# Reading a minibinder interface one swap at a time

Our target is a bacterial YCII-related domain-containing protein.

Target sequence: MYALALIRYRRPFEEVAPHVDEHRAYLRELKAQGLLIASGPFDPRSGGGLLLRVPDDDVHGSLDRIRDGDPFVKHSVAQYELLPWAPVIGKEDLDRL

Starting minibinder: MPELTPEDIEEIEEFFREHPDLEEDERDDFLWIYEQFRKRGNEAGLEKHVAATEAFLRRRREAAAR

Backbone model:
């Protein structure tokens, strides 16, 4: 199952900045686990987007665990919006990643 | 809003030379955050950012050594 996660900073920059390195390391772990296809910051940088792929048998639980594991969430500096997503145009290309 | 000075650029480049285990995307984040603190005139925040990056690298190095 594909999903989009929209991450929005919810605290001042000074409070978010110290967690950026650990957040990026967390995303690398997700990619290594096959849960993250791609990610990047918004422009202007107010947060970032994640393109996720989770097991079909527990989509909601998988997405909740992904959100809750992020250092940004653990430190209450950002918020996730989780959007299960059914790609139509381009699905075959995503399936090959 | 002041841009990075030549002195800022040299300080950043020296930091990257001192920490060659920073990945490219980590260097991009360091630079972006450095710029944000400079734009805000927040010297204390910049010093904390440098220290936080060093602490992150220390933790990663310690994890790799285990």
């Amino acid at each position: 199952m594909y999903a989009l996660a929209l991450i929005r900073y919810r605290r001042p920059f000074e409070e978010v900045a110290p967690h950026v390195d650990e957040h990026r390391a967390y995303l690398r772990e997700l990619k290594a686990q096959g849960l993250l296809i791609a990610s990047g910051p918004f422009d202007p940088r107010s947060g970032g987007g994640l393109l996720l792929r989770v097991p079909d048998d527990d989509v909601h639980g998988s997405l909740d665990r992904i959100r809750d594991g992020d250092p940004f969430v653990k430190h209450s500096v950002a918020q996730y919006e989780l959007l299960p997503w059914a790609p139509v145009i381009g699905k075959e290309d995503l399936d090959r990643l | 809003m002041p841009e990075l000075t030549p002195e800022d650029i040299e300080e950043i480049e020296e930091f990257f030379r001192e920490h060659p285990d920073l990945e490219e995307d980590e260097r991009d984040d360091f630079l972006w955050i450095y710029e944000q603190f400079r734009k805000r005139g927040n010297e204390a925040g910049l010093e904390k950012h440098v220290a936080a990056t060093e602490a992150f690298l220390r933790r990663r190095r310690e994890a790799a050594a285990r």

Every structure and every verdict here comes from computation, and no affinity has been measured.

## Helix 2 beside the target's F13 and E14

The first mutant carries Q36W, in the binder's second helix, and it is predicted to bind much more tightly than the start. The glutamine rests against the target's F13, while the tryptophan covers both F13 and E14. Its broad ring probably buries more surface.

The rest of the modelled interface adjusts too. Binder residues K48 and A52 now meet the target's P18, while the binder's D25, D29 and F37 give up their packing against R24, V20 and F13, respectively. We keep W36, and this becomes the running best.

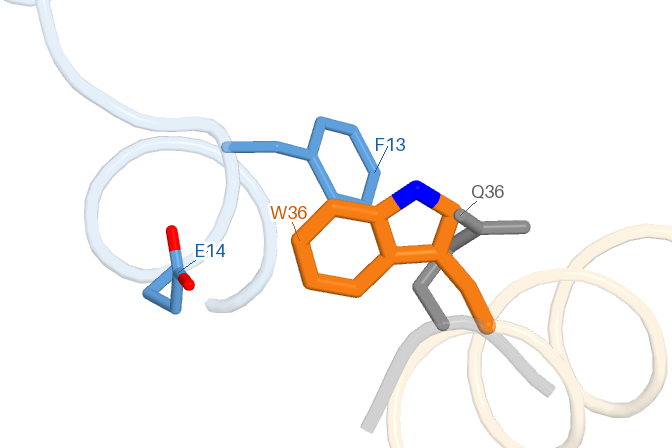
Q36W beside target residues F13 and E14, with the old side chain in gray, the new one in orange and the target's residues in blue. Here and below, any dashes link polar atoms that lie close in one sampled model; the text goes by what most predictions agree on, which may be fewer bonds.

Next door in the binder, F37A sends predicted affinity sharply down. The phenylalanine lies against the target's E14 and A17, and alanine keeps no lasting contact with the target. A new hydrogen bond from the binder's H49 to the backbone of target A17 apparently cannot make up for the missing ring, so F37 stays.

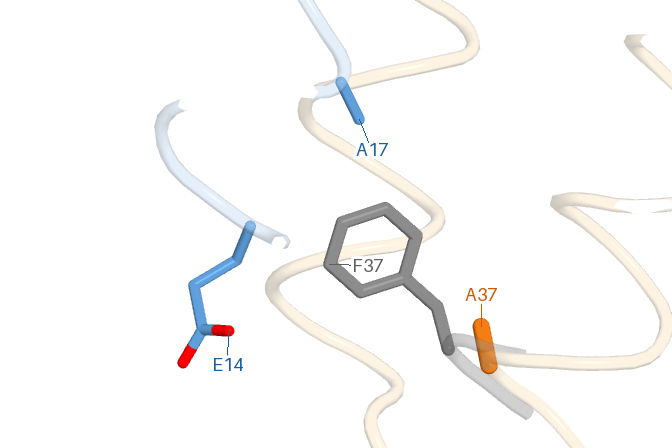
F37A with the target's E14 and A17.

## Along the target helix, from V20 to A25

Now take D29G, also in helix 2, which the calculation strongly disfavors. The aspartate leans on the target's R24 and forms salt bridges with both R24 and R45. With glycine, the model finds no reliable placement for the binder. Losing the negative charge is a plausible cause, and glycine may also loosen the helix.

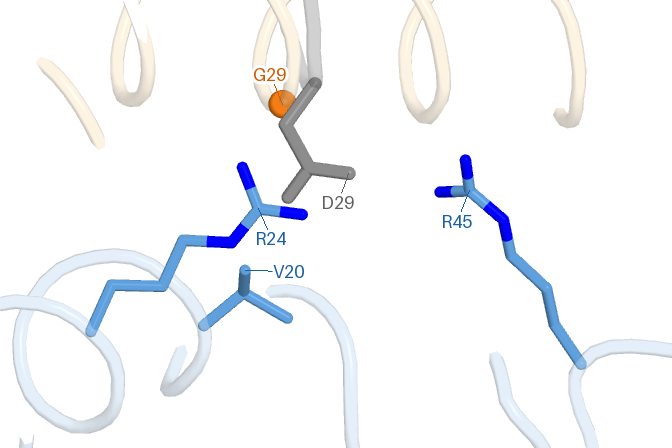
D29G with the target's V20, R24 and R45.

Over on helix 3, F56K is predicted to destabilize the complex severely. The binder's F56 spreads across the target's D21, E22 and A25. You might expect lysine to suit those two acids, but the mutant yields no trustworthy arrangement of the complex. This patch seems to want a flat ring more than an opposite charge.

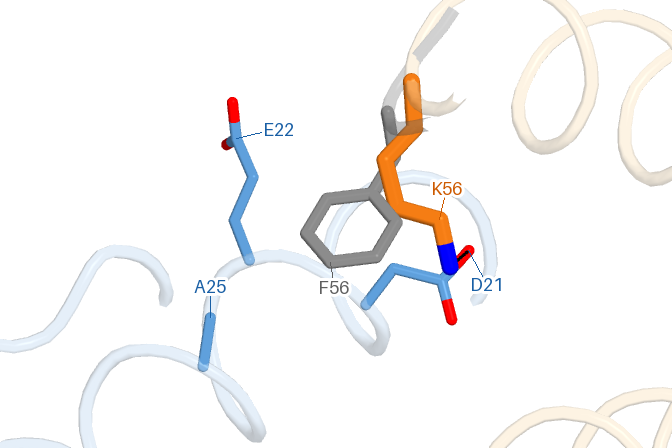
F56K with the target's D21, E22 and A25.

Back on helix 2, the I33L mutant is predicted to bind far more weakly. Isoleucine sits against two hydrophobic target residues, F13 and V20. Leucine has the same atoms with the branch one carbon farther out, so shape may matter here. With the binder's placement now uncertain, though, we have no new contacts to test that idea.

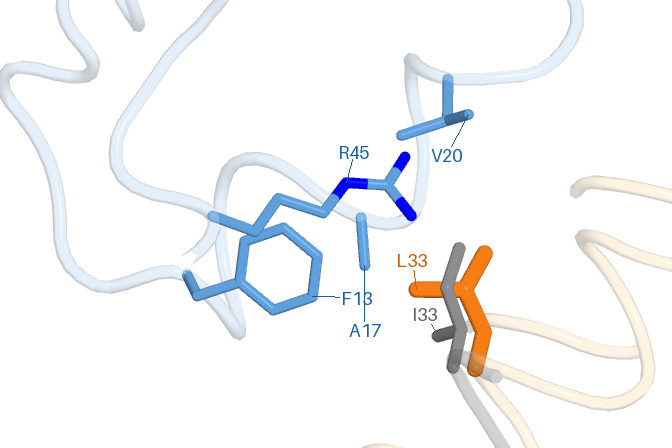
I33L among the target's F13, A17, V20 and R45.

We return to binder position 29 with D29T, and predicted affinity falls. Threonine still touches the target's R24 and makes a hydrogen bond to it, but both of the aspartate's salt bridges are gone. A neutral hydroxyl appears to be a poor substitute for a carboxylate beside two arginines.

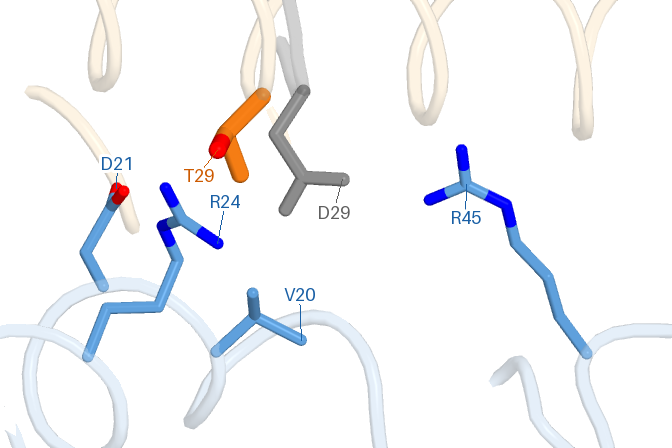
D29T with the target's V20, D21, R24 and R45.

With F56Y, predicted affinity stays about level. Tyrosine covers the same target residues as phenylalanine, D21, E22 and A25, which suggests that the ring does the work and the hydroxyl adds little. We stay with F56.

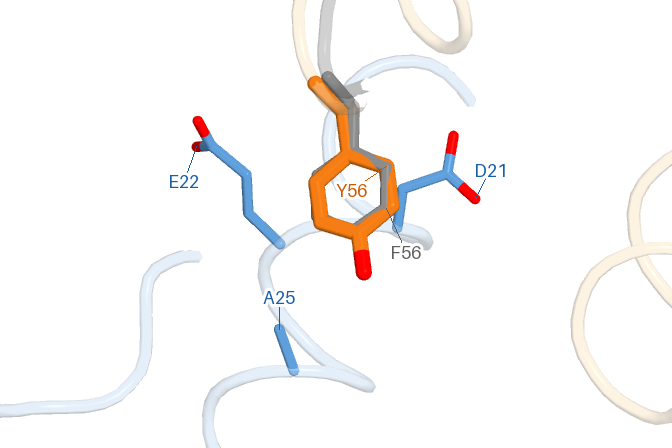
F56Y with the target's D21, E22 and A25.

## The target's P18, and the arginines R24 and R45

The swap A52N, on helix 3, makes little difference to the calculation. Asparagine touches the target's P18 just as alanine does. Elsewhere, the binder's K48 leaves P18 and its D25 loses a salt bridge to the target's R24, with no clear net cost. The running best still carries only Q36W.

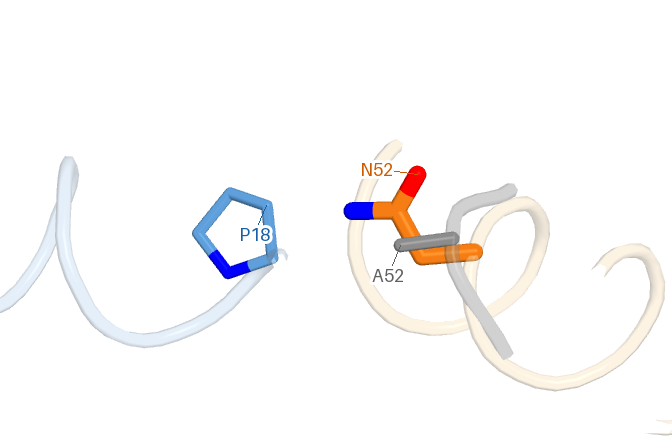
A52N beside the target's P18.

Next comes D29E, which is predicted to stabilize the complex. Glutamate carries the same charge on a side chain one carbon longer. It keeps the salt bridge to the target's R45 and the packing against R24, gives up the salt bridge to R24, and reaches V20. The added nonpolar contact, or a more comfortable approach to R45, may outweigh the lost pairing. E29 joins W36 in the running best.

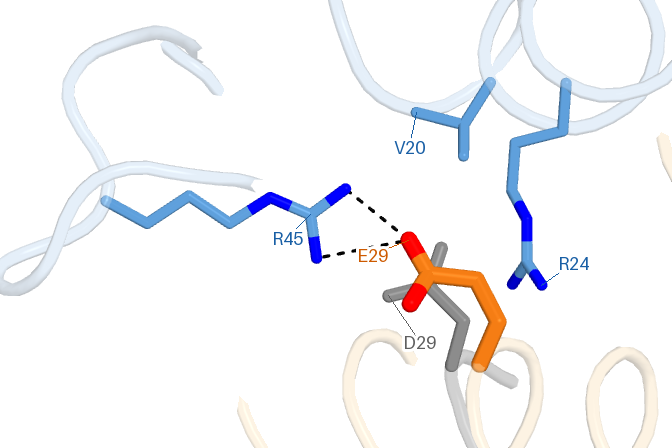
D29E with the target's V20, R24 and R45.

## Around the target's A17 and D21

On helix 3 we try H49Y, and predicted affinity rises. In the running best, the histidine has no persistent contact with the target, whereas tyrosine reaches the target's A17. Laying a larger ring against that methyl group plausibly extends the buried surface. We carry Y49 forward as well.

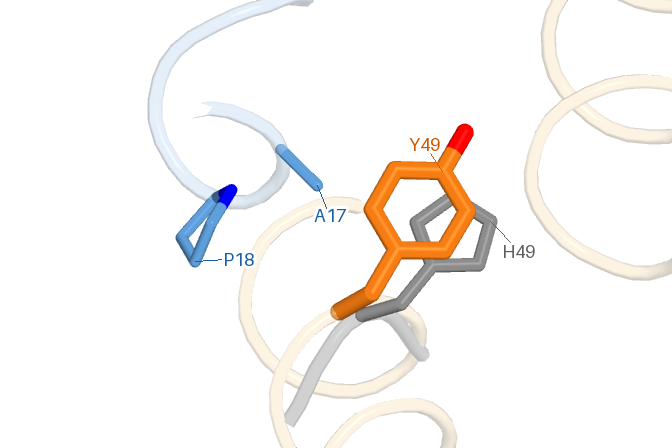
H49Y near the target's A17 and P18.

The F37V mutant is heavily disfavored by the calculation. Valine is hydrophobic, but it fails to hold the ring's contacts with the target's E14 and A17. Other contacts rearrange: the binder's N42 meets E14, its E26 and E29 gain salt bridges to the target's R24, its D25 loses one, and E29 stops packing against that arginine. As with alanine, gains elsewhere do not seem to replace the ring.

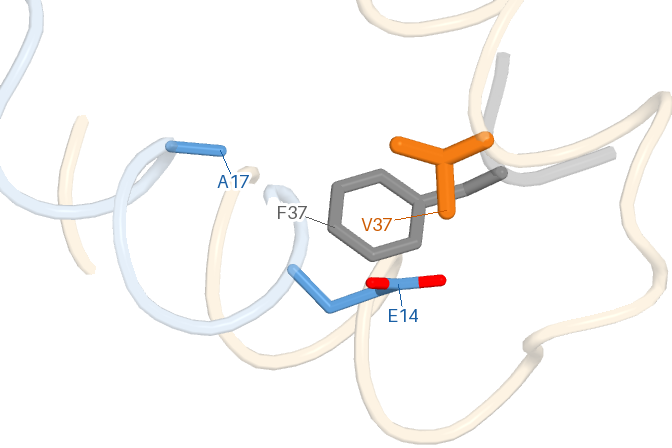
F37V with the target's E14 and A17.

For T53S, on helix 3, predicted binding is essentially unchanged. Threonine both hydrogen-bonds to the target's D21 and packs against it. Serine keeps only the hydrogen bond, while the binder's E29 picks up a salt bridge to the target's R24. The methyl group looks dispensable, but with no clear gain, T53 remains.

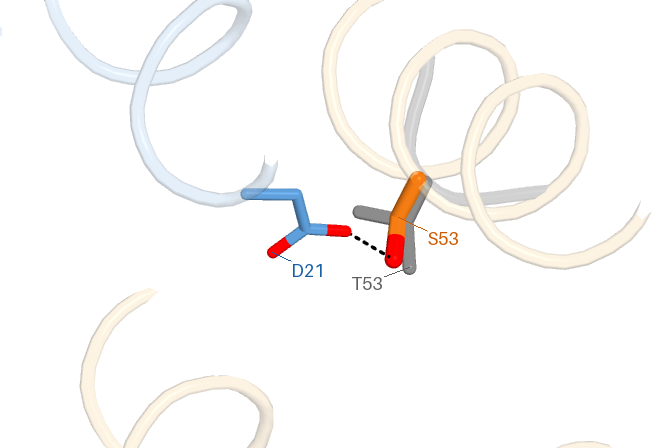
T53S beside the target's D21.

At binder position 37 again, F37R brings a steep fall in predicted affinity. Where phenylalanine lies on the target's E14 and A17, arginine leaves the model unable to settle the binder in place. It could in principle pair with E14, but a flexible, charged side chain probably fills the ring's space poorly.

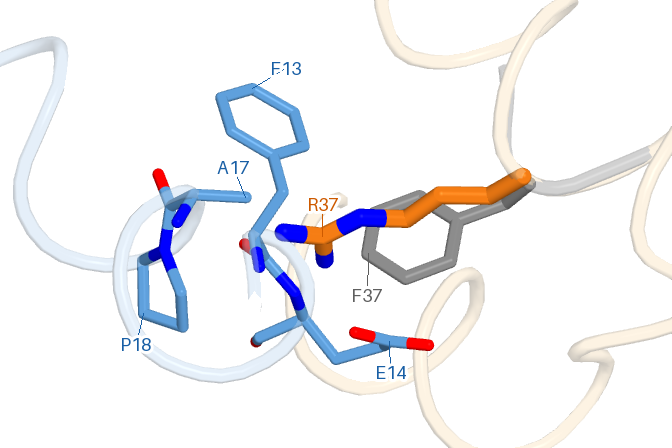
F37R laid onto the earlier design's pose, with the target's F13, E14, A17 and P18.

Farther along helix 3, L57F leaves the predicted stability of the complex about where it is. Leucine makes no consistent target contact, and phenylalanine reaches the target's D21. Meanwhile the binder's T53 stops packing against D21, and its R59 loses a salt bridge to the target's E22. These changes may cancel out, and we keep L57.

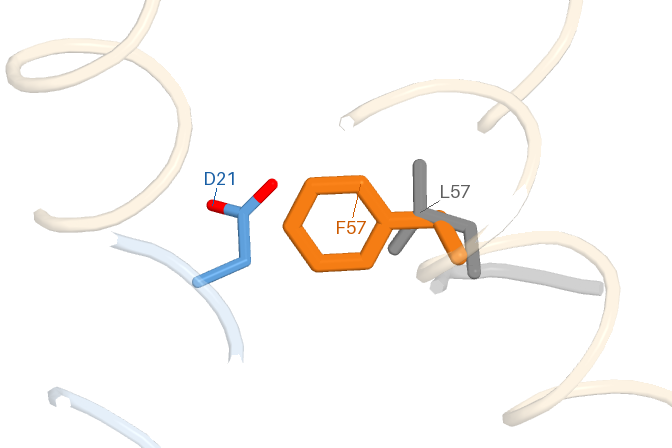
L57F beside the target's D21.

## The binder's rings at positions 56 and 37

The F56W mutant is predicted to bind more weakly. Tryptophan keeps the contacts with the target's D21 and E22 but loses A25, while the binder's E29 gains a salt bridge to the target's R24. Since tyrosine is tolerated here, the likely problem is that the larger double ring fits less well.

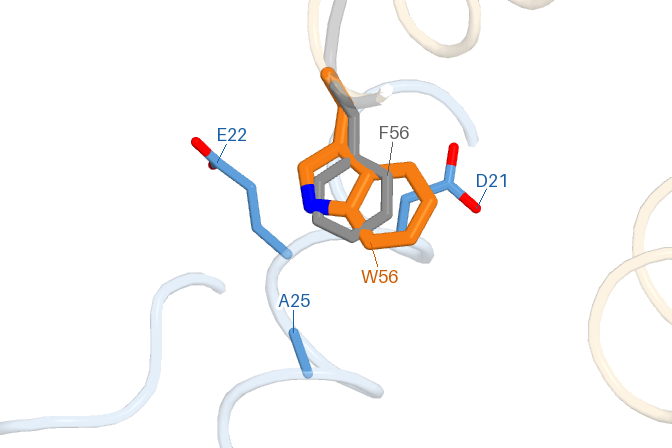
F56W with the target's D21, E22 and A25.

The swap F37Y is predicted to destabilize the complex greatly. Phenylalanine's contacts with the target's E14 and A17 give way to a model too uncertain to read, so contacts cannot tell us why. Perhaps the extra hydroxyl has no room, or would be buried without a partner. Notice that the same chemical change is neutral in the predictions at position 56.

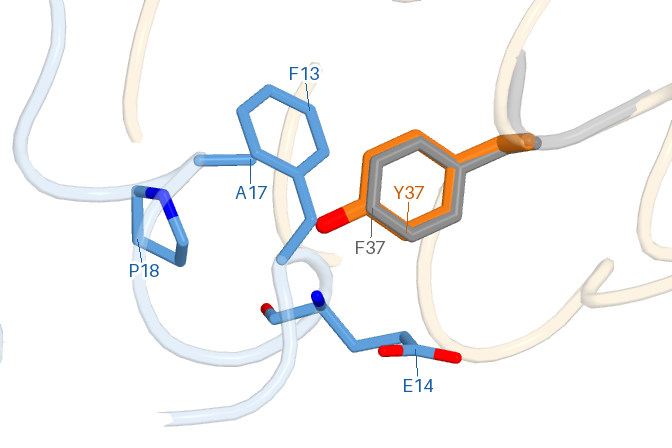
F37Y laid onto the earlier design's pose, with the target's F13, E14, A17 and P18.

## The interface as a whole

The best design overall combines Q36W, D29E and H49Y. It is predicted to bind much more tightly than the start, and its interface is modelled with confidence.

Final minibinder: MPELTPEDIEEIEEFFREHPDLEEDERDEFLWIYEWFRKRGNEAGLEKYVAATEAFLRRRREAAAR

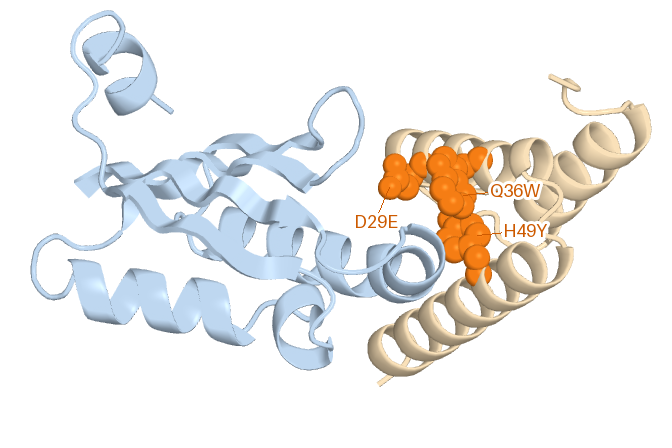
The whole final complex, with the target in pale blue, the binder in pale orange and the side chains changed by Q36W, D29E and H49Y as orange spheres.

So what does this target want from a binder? Over the target's F13, E14, A17 and V20, the predictions favor a closely fitted aromatic and hydrophobic surface. On the binder, that means tryptophan at 36, phenylalanine at 37, isoleucine at 33 and tyrosine at 49. The binder's W32 also touches the target's F13 and R45, though no swap tests it.

Facing the target's arginines, the predictions favor an acid at binder position 29, with glutamate ahead of aspartate. The binder's D25 and E26, both untested, supply further modelled salt bridges in that region. Over the target's D21, E22 and A25, the preferred side chain at binder position 56 has a single aromatic ring, either phenylalanine or tyrosine. Nearby, threonine or serine at 53 can hydrogen-bond to D21, and positions 52 and 57 tolerate the swaps tried.

The calculations argue against removing the charge at 29, putting leucine at 33, placing lysine or tryptophan at 56, and making 37 smaller, charged or hydroxyl-bearing. Even beside the target's acidic residues, they favor keeping a well-fitted ring over trading it for a positive charge.